Interviewer: The target is a bacterial MIP18 family-like domain-containing protein.

Target sequence: MTKQDILRVLDHILDPDLRDRSIVEMGFVREDDIEVKEEEIQVSYTVGGPLCPYSAAVGIIIRYTLHQKFKKRIRVRMKEGHYQQELVNQILGDEAQFNEFFEKIKSQNLLSACLRA

Starting antibody Fv, numbered sequentially along each chain: VH: EVQLVESGGDLVKPGGSLKLSCAASGFTFSEVSMSWVRQTPDKRLEWVATIRDDGISKYYPDTVKGRFTISRDNAKNTLYLQMSSLKSEDTAMYYCTRMTPFPDSDGKVKSYWGQGTSVTVSS VL: NIMMTQSPSSLAVSAGEKVTMNCKSSQSLYYSVEDENYLAWYQQKPGQSPKLLIYWDGTRASGVPDRFTGSGSGTDFTLTISSVQTEDLAVYYCHQSDYDGRSTFGGGTKLEIK

Computed backbone of the complex, before any changes:
């Protein structure tokens, strides 16, 4: 699988703020932000601004969406530029915290609202 | 064929230092996380360090944090463990391992272990 | 830190008998995105390095005989050997690892063949 295959899948994820633009169209993930490795797919991402309230949710949705398509280990981290970058990356890297936030975005219908059919 | 060959185990006194090496072959070493796991004389297995493929992201349990440093040279396919302030509790067989609960490119979980190198910390 | 507790610490059985051993984790090993329990079992025969036996609580690694069966949920896991063979003499360890590679092993269950 190529970086372009991954971007095509990510193009189904909508920006939580705009809901009519994908995270790829917004430039939140670009080809240079993707590495395809033997054991995992690595993705770096950004969000619409330094105070965006959906910063962790975007990372969680990326991991979910790529895992659903490729059934591989997905390592996601947020790039610099957000005031909570360190906390978001802690959440993304701690499976108990990740699970808790994933269940929240599912129960609040944010996951389904941000996935383009 | 995958091979992991540890070396550098020795007898050392408490407070001493030792550096372990692991030569890797048969897989793309630069693209995977690597770990050290030790087996104490009572046969318990204890994870002691993990380093990501980037050579920067490193993780340790509290029992060795601040005393042990994992590192890697991706050009030489070699994993290292620098041990300092050694204690009698550090006496163990040290294994170099690639172990992960996540599938690789063929969709299967795999685990590779070396033969181990013996470290004895004794007065 | 996730603690892994195995029981029994040892057991001895005759060849052909069924063996069950248990592993408890102090926290759930369920990964919600992957929808799997990330619990592995390792076999270590005398004089050898550990070998992966079961991953994702119930999936056999390549080359592992059908007599080895893993099962469980969340925090409670079981390894069963349906008809023990003499070559199954080993210590069996349960194992968990998180996304970053922080891992924990159980204390082991030593299986002896009478």
């Amino acid at each position: 699988m190529t970086k372009q295959d991954i971007l095509r899948v990510l193009d189904h994820i909508l920006d939580p703020d705009l809901r009519d633009r994908s995270i790829v169209e917004m430039g939140f993930v670009r080809e240079d932000d993707i590495e395809v490795k033997e054991e995992e797919i690595q993705v770096s991402y950004t969000v619409g601004g330094p105070l965006c309230p959906y910063s962790a949710a975007v990372g969680i949705i990326i991991r979910y969406t790529l895992h659903q398509k490729f059934k591989k280990r997905i390592r996601v981290r947020m790039k610099e530029g957000h005031y909570q970058q360190e906390l978001v990356n802690q959440i993304l890297g701690d499976e108990a915290q990740f699970n808790e936030f994933f269940e929240k975005i599912k129960s609040q219908n944010l996951l389904s609202a941000c996935l383009r059919a | 064929e995958v091979q992991l060959v540890e070396s550098g185990g020795d007898l050392v006194k408490p407070g001493g230092s030792l550096k372990l090496s692991c030569a890797a072959s048969g897989f793309t070493f630069s693209e995977v996380s690597m770990s050290w796991v030790r087996q104490t004389p009572d046969k318990r297995l204890e994870w002691v360090a993990t380093i990501r493929d980037d050579g920067i992201s490193k993780y340790y349990p509290d029992t060795v944090k601040g005393r042990f440093t994992i590192s890697r040279d991706n050009a030489k396919n070699t994993l290292y463990l620098q041990m300092s302030s050694l204690k009698s509790e550090d006496t163990a067989m040290y294994y170099c391992t690639r172990m992960t609960p996540f599938p690789d490119s063929d969709g299967k979980v795999k685990s590779y272990w070396g033969q181990g190198t013996s470290v004895t910390v004794s007065s | 830190n996730i603690m892994m507790t195995q029981s029994p610490s040892s057991l001895a059985v005759s060849a052909g008998e069924k063996v069950t051993m248990n592993c408890k984790s102090s926290q759930s090993l369920y990964y919600s995105v992957e929808d799997e329990n990330y619990l592995a079992w390792y076999q270590q025969k005398p004089g050898q390095s550990p070998k992966l036996l079961i991953y994702w609580d119930g999936t056999r690694a390549s080359g592992v005989p059908d007599r080895f069966t893993g099962s469980g949920s969340g925090t409670d896991f079981t390894l069963t050997i349906s008809s023990v063979q003499t070559e199954d003499l080993a210590v069996y360890y349960c194992h968990q690892s998180d996304y970053d590679g922080r891992s924990t092993f159980g204390g082991g269950t030593k299986l002896e063949i009478k």

Designer: All structures and binding effects here are model predictions, not experimental findings.

Interviewer: What happens with H:S33→T in CDR-H1 and H:T100→S in CDR-H3?

Designer: The variant ranks better and becomes the parent. H:S33 hydrogen-bonds to the target's loop residue E39, whereas threonine only grazes it. Position H:100 goes from no stable contact to brushing E39. These contacts don't explain the gain, and neither mutation can be credited alone.

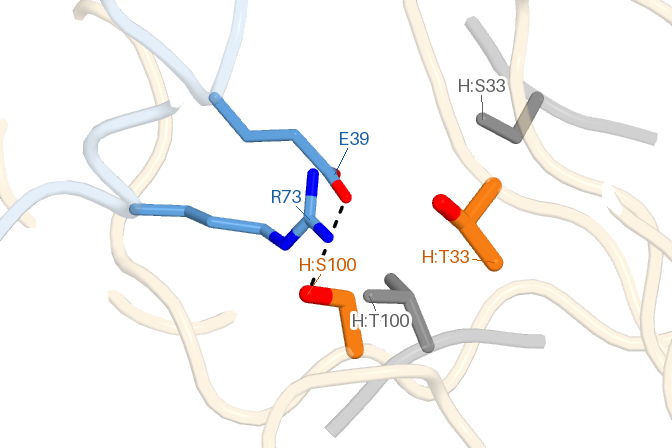
H:S33→T and H:T100→S near target E39 and R73, with old side chains gray, new ones orange and target residues blue. The close-ups each come from a single predicted structure, whose polar contacts are dashed; the text follows the consensus of the predictions, so the two can differ.

Interviewer: What about H:P103→A in CDR-H3 with L:Y99→D in CDR-L3?

Designer: Predicted affinity increases, and both carry forward. Target residues go unprefixed: the proline rests against K71, while alanine lightly touches E38 and E39. The tyrosine lies against R63, R73 and E95, hydrogen-bonding to R63 and the backbone around R73. Aspartate instead forms salt bridges with R73, R75 and R77 and a backbone hydrogen bond to R75. An acid plausibly suits this arginine cluster despite nearby E40, though the pairing leaves its share uncertain.

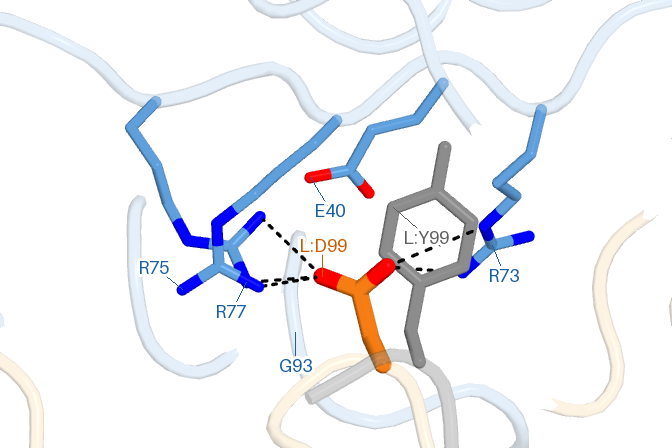
L:Y99→D with target E40, R73, R75, R77 and G93, the old binder overlaid on the new pose.

Interviewer: And L:Y30→K, in CDR-L1?

Designer: Computed binding goes down sharply. The tyrosine's backbone hydrogen-bonds to N99 on a target helix, but lysine holds no lasting contact. Heavy-chain contacts also rearrange: H:R98 gains a salt bridge to E38, while H:R52 and H:D53 lose theirs to E40 and K37. The ring may help shape CDR-L1.

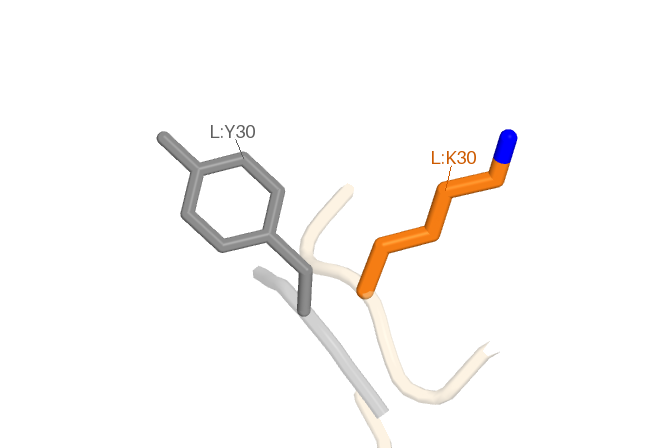
L:Y30→K, the old binder overlaid on the new pose.

Interviewer: How does H:F102→K in CDR-H3 fare?

Designer: The modelled interaction gets stronger, making this the new parent. Phenylalanine lies against R73. Lysine keeps that contact and adds a salt bridge to E40, which probably outweighs the repulsion from R73. L:E34 also settles against R73.

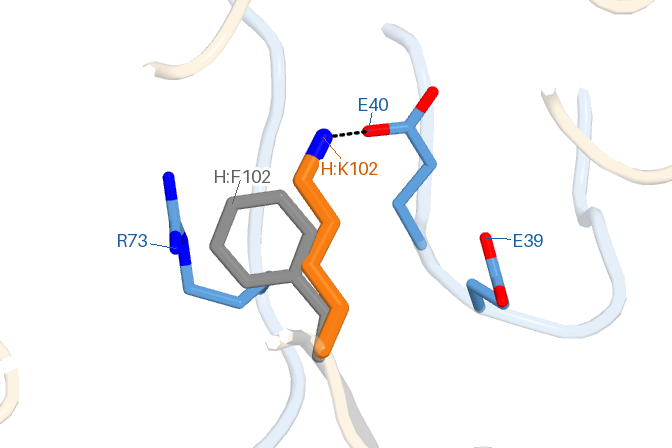
H:F102→K with target E39, E40 and R73.

Interviewer: What does H:R98→I do in the same loop?

Designer: It ranks far worse. The arginine presses against E39 and pairs with its charge, which isoleucine cannot do. The variant has no reliable predicted pose, so the lost salt bridge is only a likely cause.

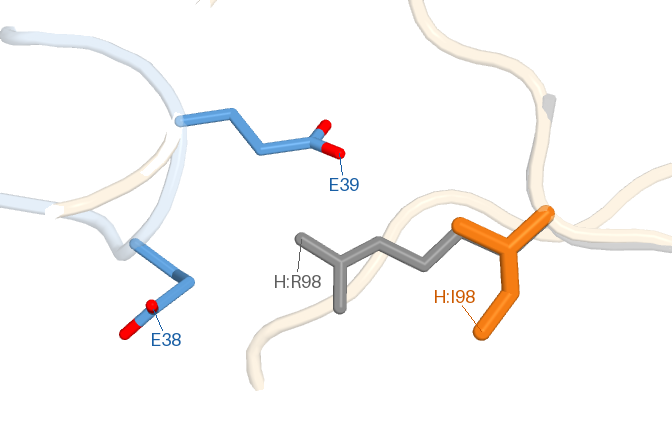
H:R98→I with target E38 and E39, the variant overlaid on the parent's pose.

Interviewer: Suppose H:R98→N is combined with L:D99→S?

Designer: Predicted affinity decreases greatly. Asparagine makes no persistent contact, and H:S100 loses the hydrogen bond it has to E39 in the parent. Serine keeps the backbone bond to R75 and hydrogen-bonds to R77, but the salt bridges are gone. Polar groups seem poor substitutes for these charges, though the effects can't be separated.

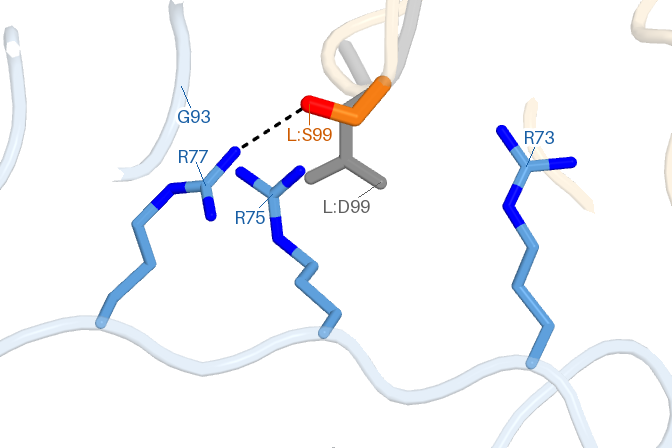
L:D99→S with target R73, R75, R77 and G93.

Interviewer: What about L:S32→G in CDR-L1 with L:D100→H in CDR-L3?

Designer: The variant is far inferior by the score. In the parent, L:S32 hydrogen-bonds to N99 and nestles against F102, while L:D100 forms salt bridges with R75 and R77. Glycine removes the hydroxyl and histidine the negative charge. Either could matter, and no dependable pose emerges.

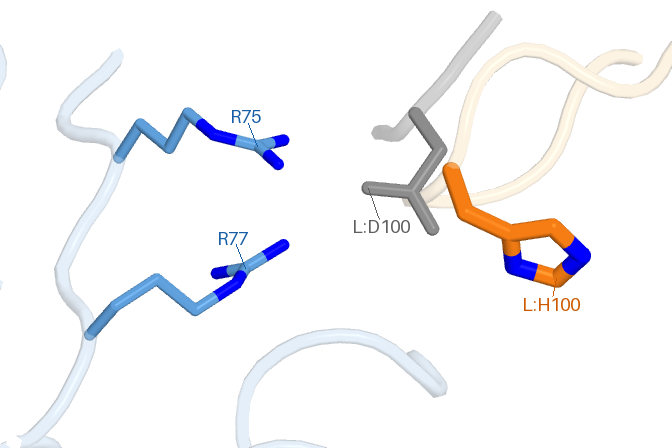
L:D100→H with target R75 and R77, the variant overlaid on the parent's pose.

Interviewer: And H:K102→Y together with L:E34→W in CDR-L1?

Designer: The modelled interaction gets much weaker. Tyrosine lies against H67, K72 and R73 but gives up the lysine's salt bridge to E40. Tryptophan touches R63 and H67, without the glutamate's salt bridges to R63 and R73. The pose shifts, and H:R52 also loses its bridge to E40. Aromatic packing apparently fails to replace charge pairing here.

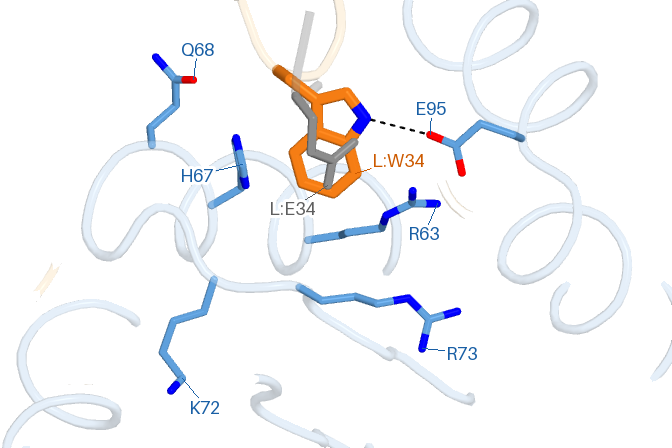
L:E34→W with target R63, H67, Q68, K72, R73 and E95.

Interviewer: How about H:D53→T in CDR-H2 with H:S100→A?

Designer: Computed binding drops steeply. The aspartate pairs with K37 and hydrogen-bonds to Q42, both on target strands, whereas threonine merely skims them. Alanine lacks the serine's hydroxyl for E39. H:T33 gains hydrogen bonds to E39, but H:R98 loses its salt bridge there, suggesting an interdependent polar network.

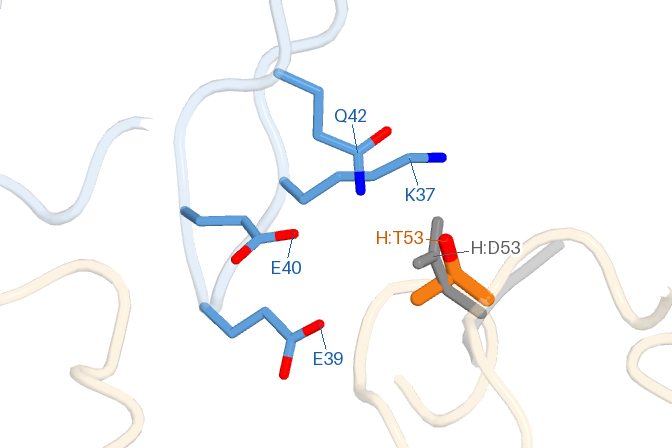
H:D53→T with target K37, E39, E40 and Q42.

Interviewer: What if L:D99→Y restores the original tyrosine?

Designer: That ranks far worse, and the model cannot place the antibody with confidence. Tyrosine has no charge to pair with R73, R75 and R77. As a lone mutation, it supports the inference that the aspartate matters in this parent.

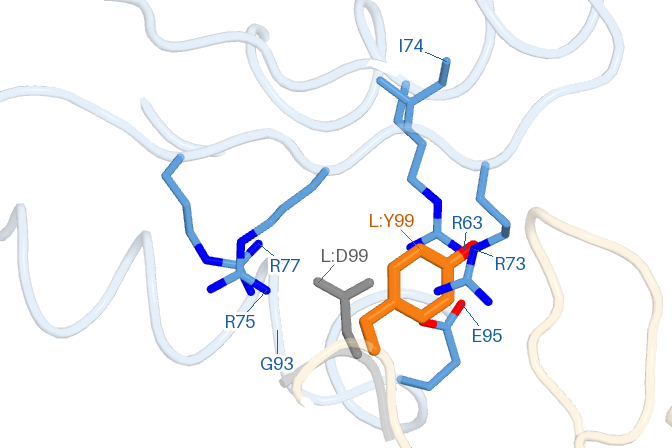
L:D99→Y with target R63, R73, I74, R75, R77, G93 and E95, the variant overlaid on the parent's pose.

Interviewer: What comes of H:D104→N in CDR-H3 plus L:E34→I?

Designer: Predicted affinity falls a long way. H:D104 sits against the like-charged E38, so asparagine might relieve repulsion. Isoleucine, however, cannot keep the glutamate's salt bridges to R63 and R73. That loss may dominate, but with paired mutations and an uncertain pose, it remains a guess.

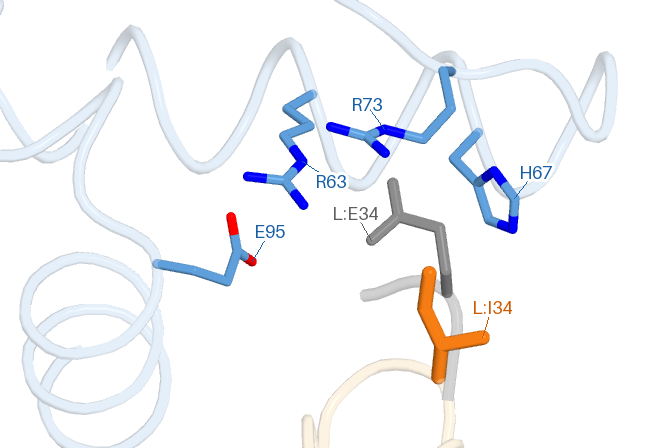
L:E34→I with target R63, H67, R73 and E95, the variant overlaid on the parent's pose.

Interviewer: And H:V32→K in CDR-H1 with L:D100→Q?

Designer: By the score it is much inferior, with no trustworthy pose. Valine fits against E38 and E39, where lysine offers a complementary charge but may be too long. Glutamine gives up the aspartate's salt bridges to R75 and R77. Neither mutation is isolated.

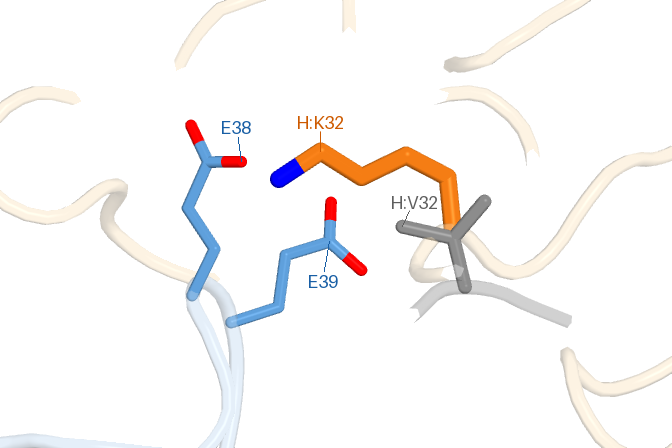
H:V32→K with target E38 and E39, the variant overlaid on the parent's pose.

Interviewer: What happens when L:S32→V accompanies L:D99→Y?

Designer: Computed binding goes down heavily. Valine keeps the backbone bond to N99 and contacts F98 and F102, but loses the serine's side-chain hydrogen bond. Tyrosine returns to R63 and R73 without salt bridges, and H:K102 switches from E40 to E38. Since L:D99→Y is costly alone, valine's own effect is unclear.

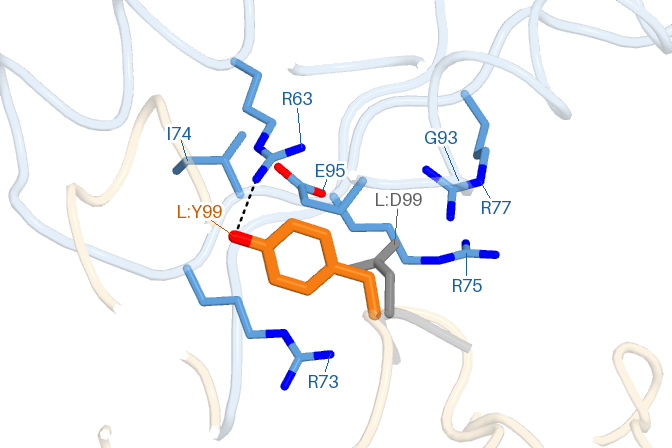
L:D99→Y with target R63, R73, I74, R75, R77, G93 and E95.

Interviewer: How does H:R52→Y in CDR-H2 compare?

Designer: It ranks worse. Arginine forms a salt bridge with E40 while lying against the like-charged R75. Tyrosine keeps the R75 contact and adds a hydrogen bond there, but loses the bridge, and H:E31 slips off K37. Pairing with E40 seems the more valuable role.

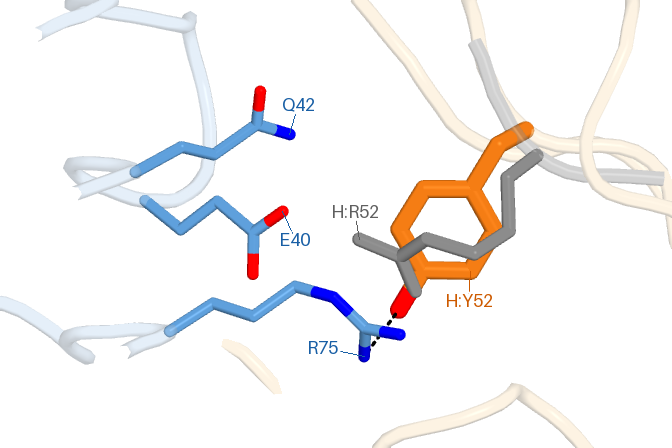
H:R52→Y with target E40, Q42 and R75.

Interviewer: And H:Y59→R, also in CDR-H2?

Designer: The modelled interaction weakens greatly. Tyrosine only brushes R75, while arginine hydrogen-bonds to the backbone of M26 in a different pose. A positive charge near R75 may disfavor the parent's arrangement.

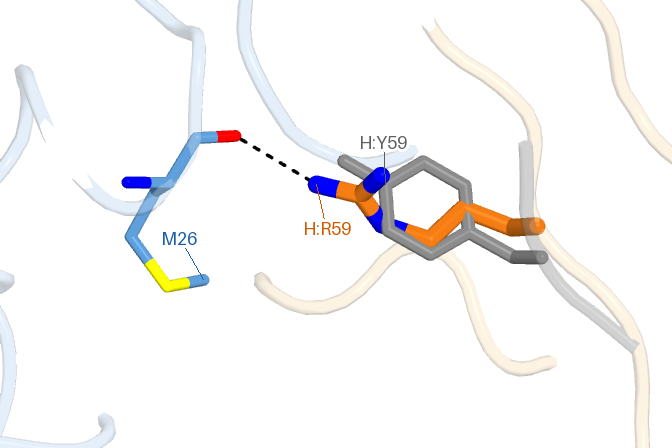
H:Y59→R with target M26, the old binder overlaid on the new pose.

Interviewer: What does L:D99→Q give?

Designer: Predicted affinity decreases sharply, and the pose is unreliable. Glutamine can hydrogen-bond but cannot form the aspartate's salt bridges. Like serine and tyrosine it is neutral, which points to charge as what R73, R75 and R77 favor.

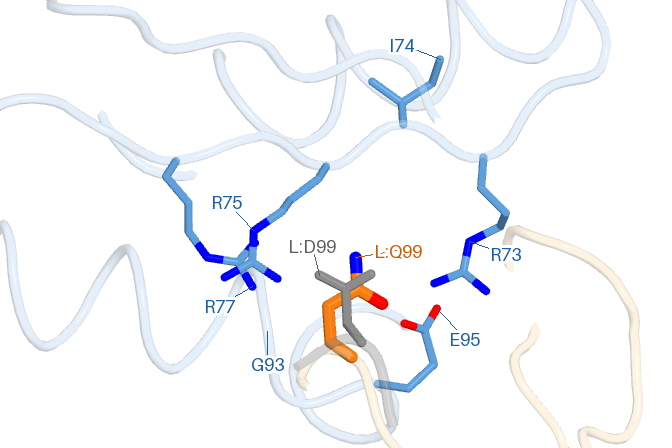
L:D99→Q with target R73, I74, R75, R77, G93 and E95, the variant overlaid on the parent's pose.

Interviewer: What about H:D53→Y with L:D100→Q?

Designer: This ranks far below the parent, with no convincing placement. Tyrosine replaces the small acid facing K37 and Q42 with a bulky ring, and glutamine removes a charge facing R75 and R77. Both plausibly contribute.

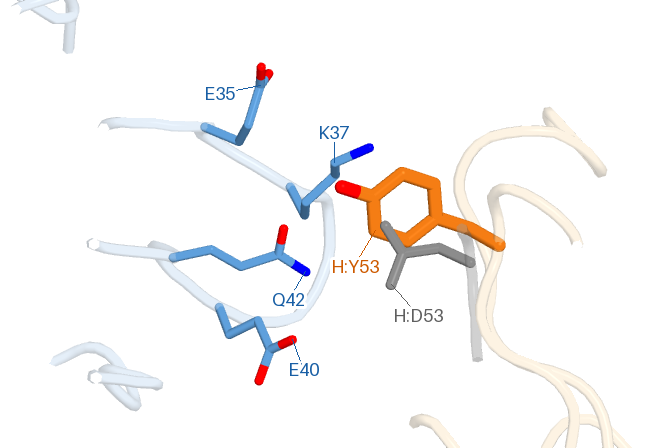
H:D53→Y with target E35, K37, E40 and Q42, the variant overlaid on the parent's pose.

Interviewer: Which design is best overall?

Designer: The parent carrying H:S33→T, H:T100→S, H:F102→K, H:P103→A and L:Y99→D. It ranks far better than the start, and its predicted interface is confident.

Its sequence: VH: EVQLVESGGDLVKPGGSLKLSCAASGFTFSEVTMSWVRQTPDKRLEWVATIRDDGISKYYPDTVKGRFTISRDNAKNTLYLQMSSLKSEDTAMYYCTRMSPKADSDGKVKSYWGQGTSVTVSS VL: NIMMTQSPSSLAVSAGEKVTMNCKSSQSLYYSVEDENYLAWYQQKPGQSPKLLIYWDGTRASGVPDRFTGSGSGTDFTLTISSVQTEDLAVYYCHQSDDDGRSTFGGGTKLEIK

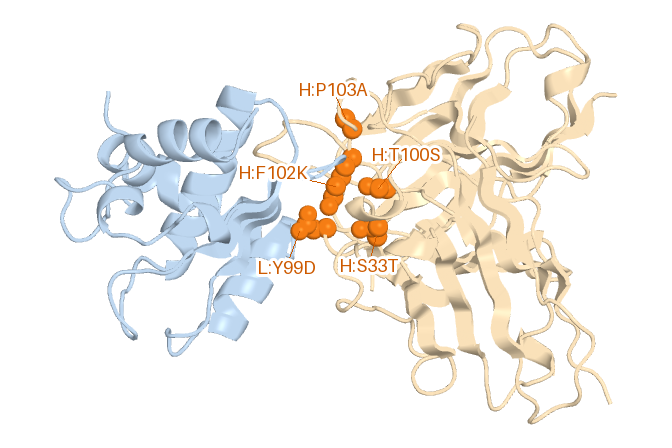
The final complex, target pale blue and binder pale orange, with side chains that differ from the start as orange spheres.

Interviewer: What does this target want from a binder?

Designer: The predictions favor matching its charges patch by patch. The target's R73, R75 and R77 suit an acid at L:99, while its acidic E39 and E40 suit H:R98, H:R52 and H:K102. Single mutations support each of these. Acids at L:100 facing R75 and R77, L:34 facing R63 and R73, and H:53 facing K37 also look useful, though that evidence comes from paired mutations.

Around those charges, the favored design keeps small hydroxyl side chains at H:100 for E39 and L:32 for N99. It retains tyrosine at L:30, and the hydrophobic L:V33, never varied, sits against the target's helical Y64, H67, F98 and F102.

The predictions argue against trading salt bridges for neutral or aromatic side chains, and against adding positive charge at L:30 or H:59.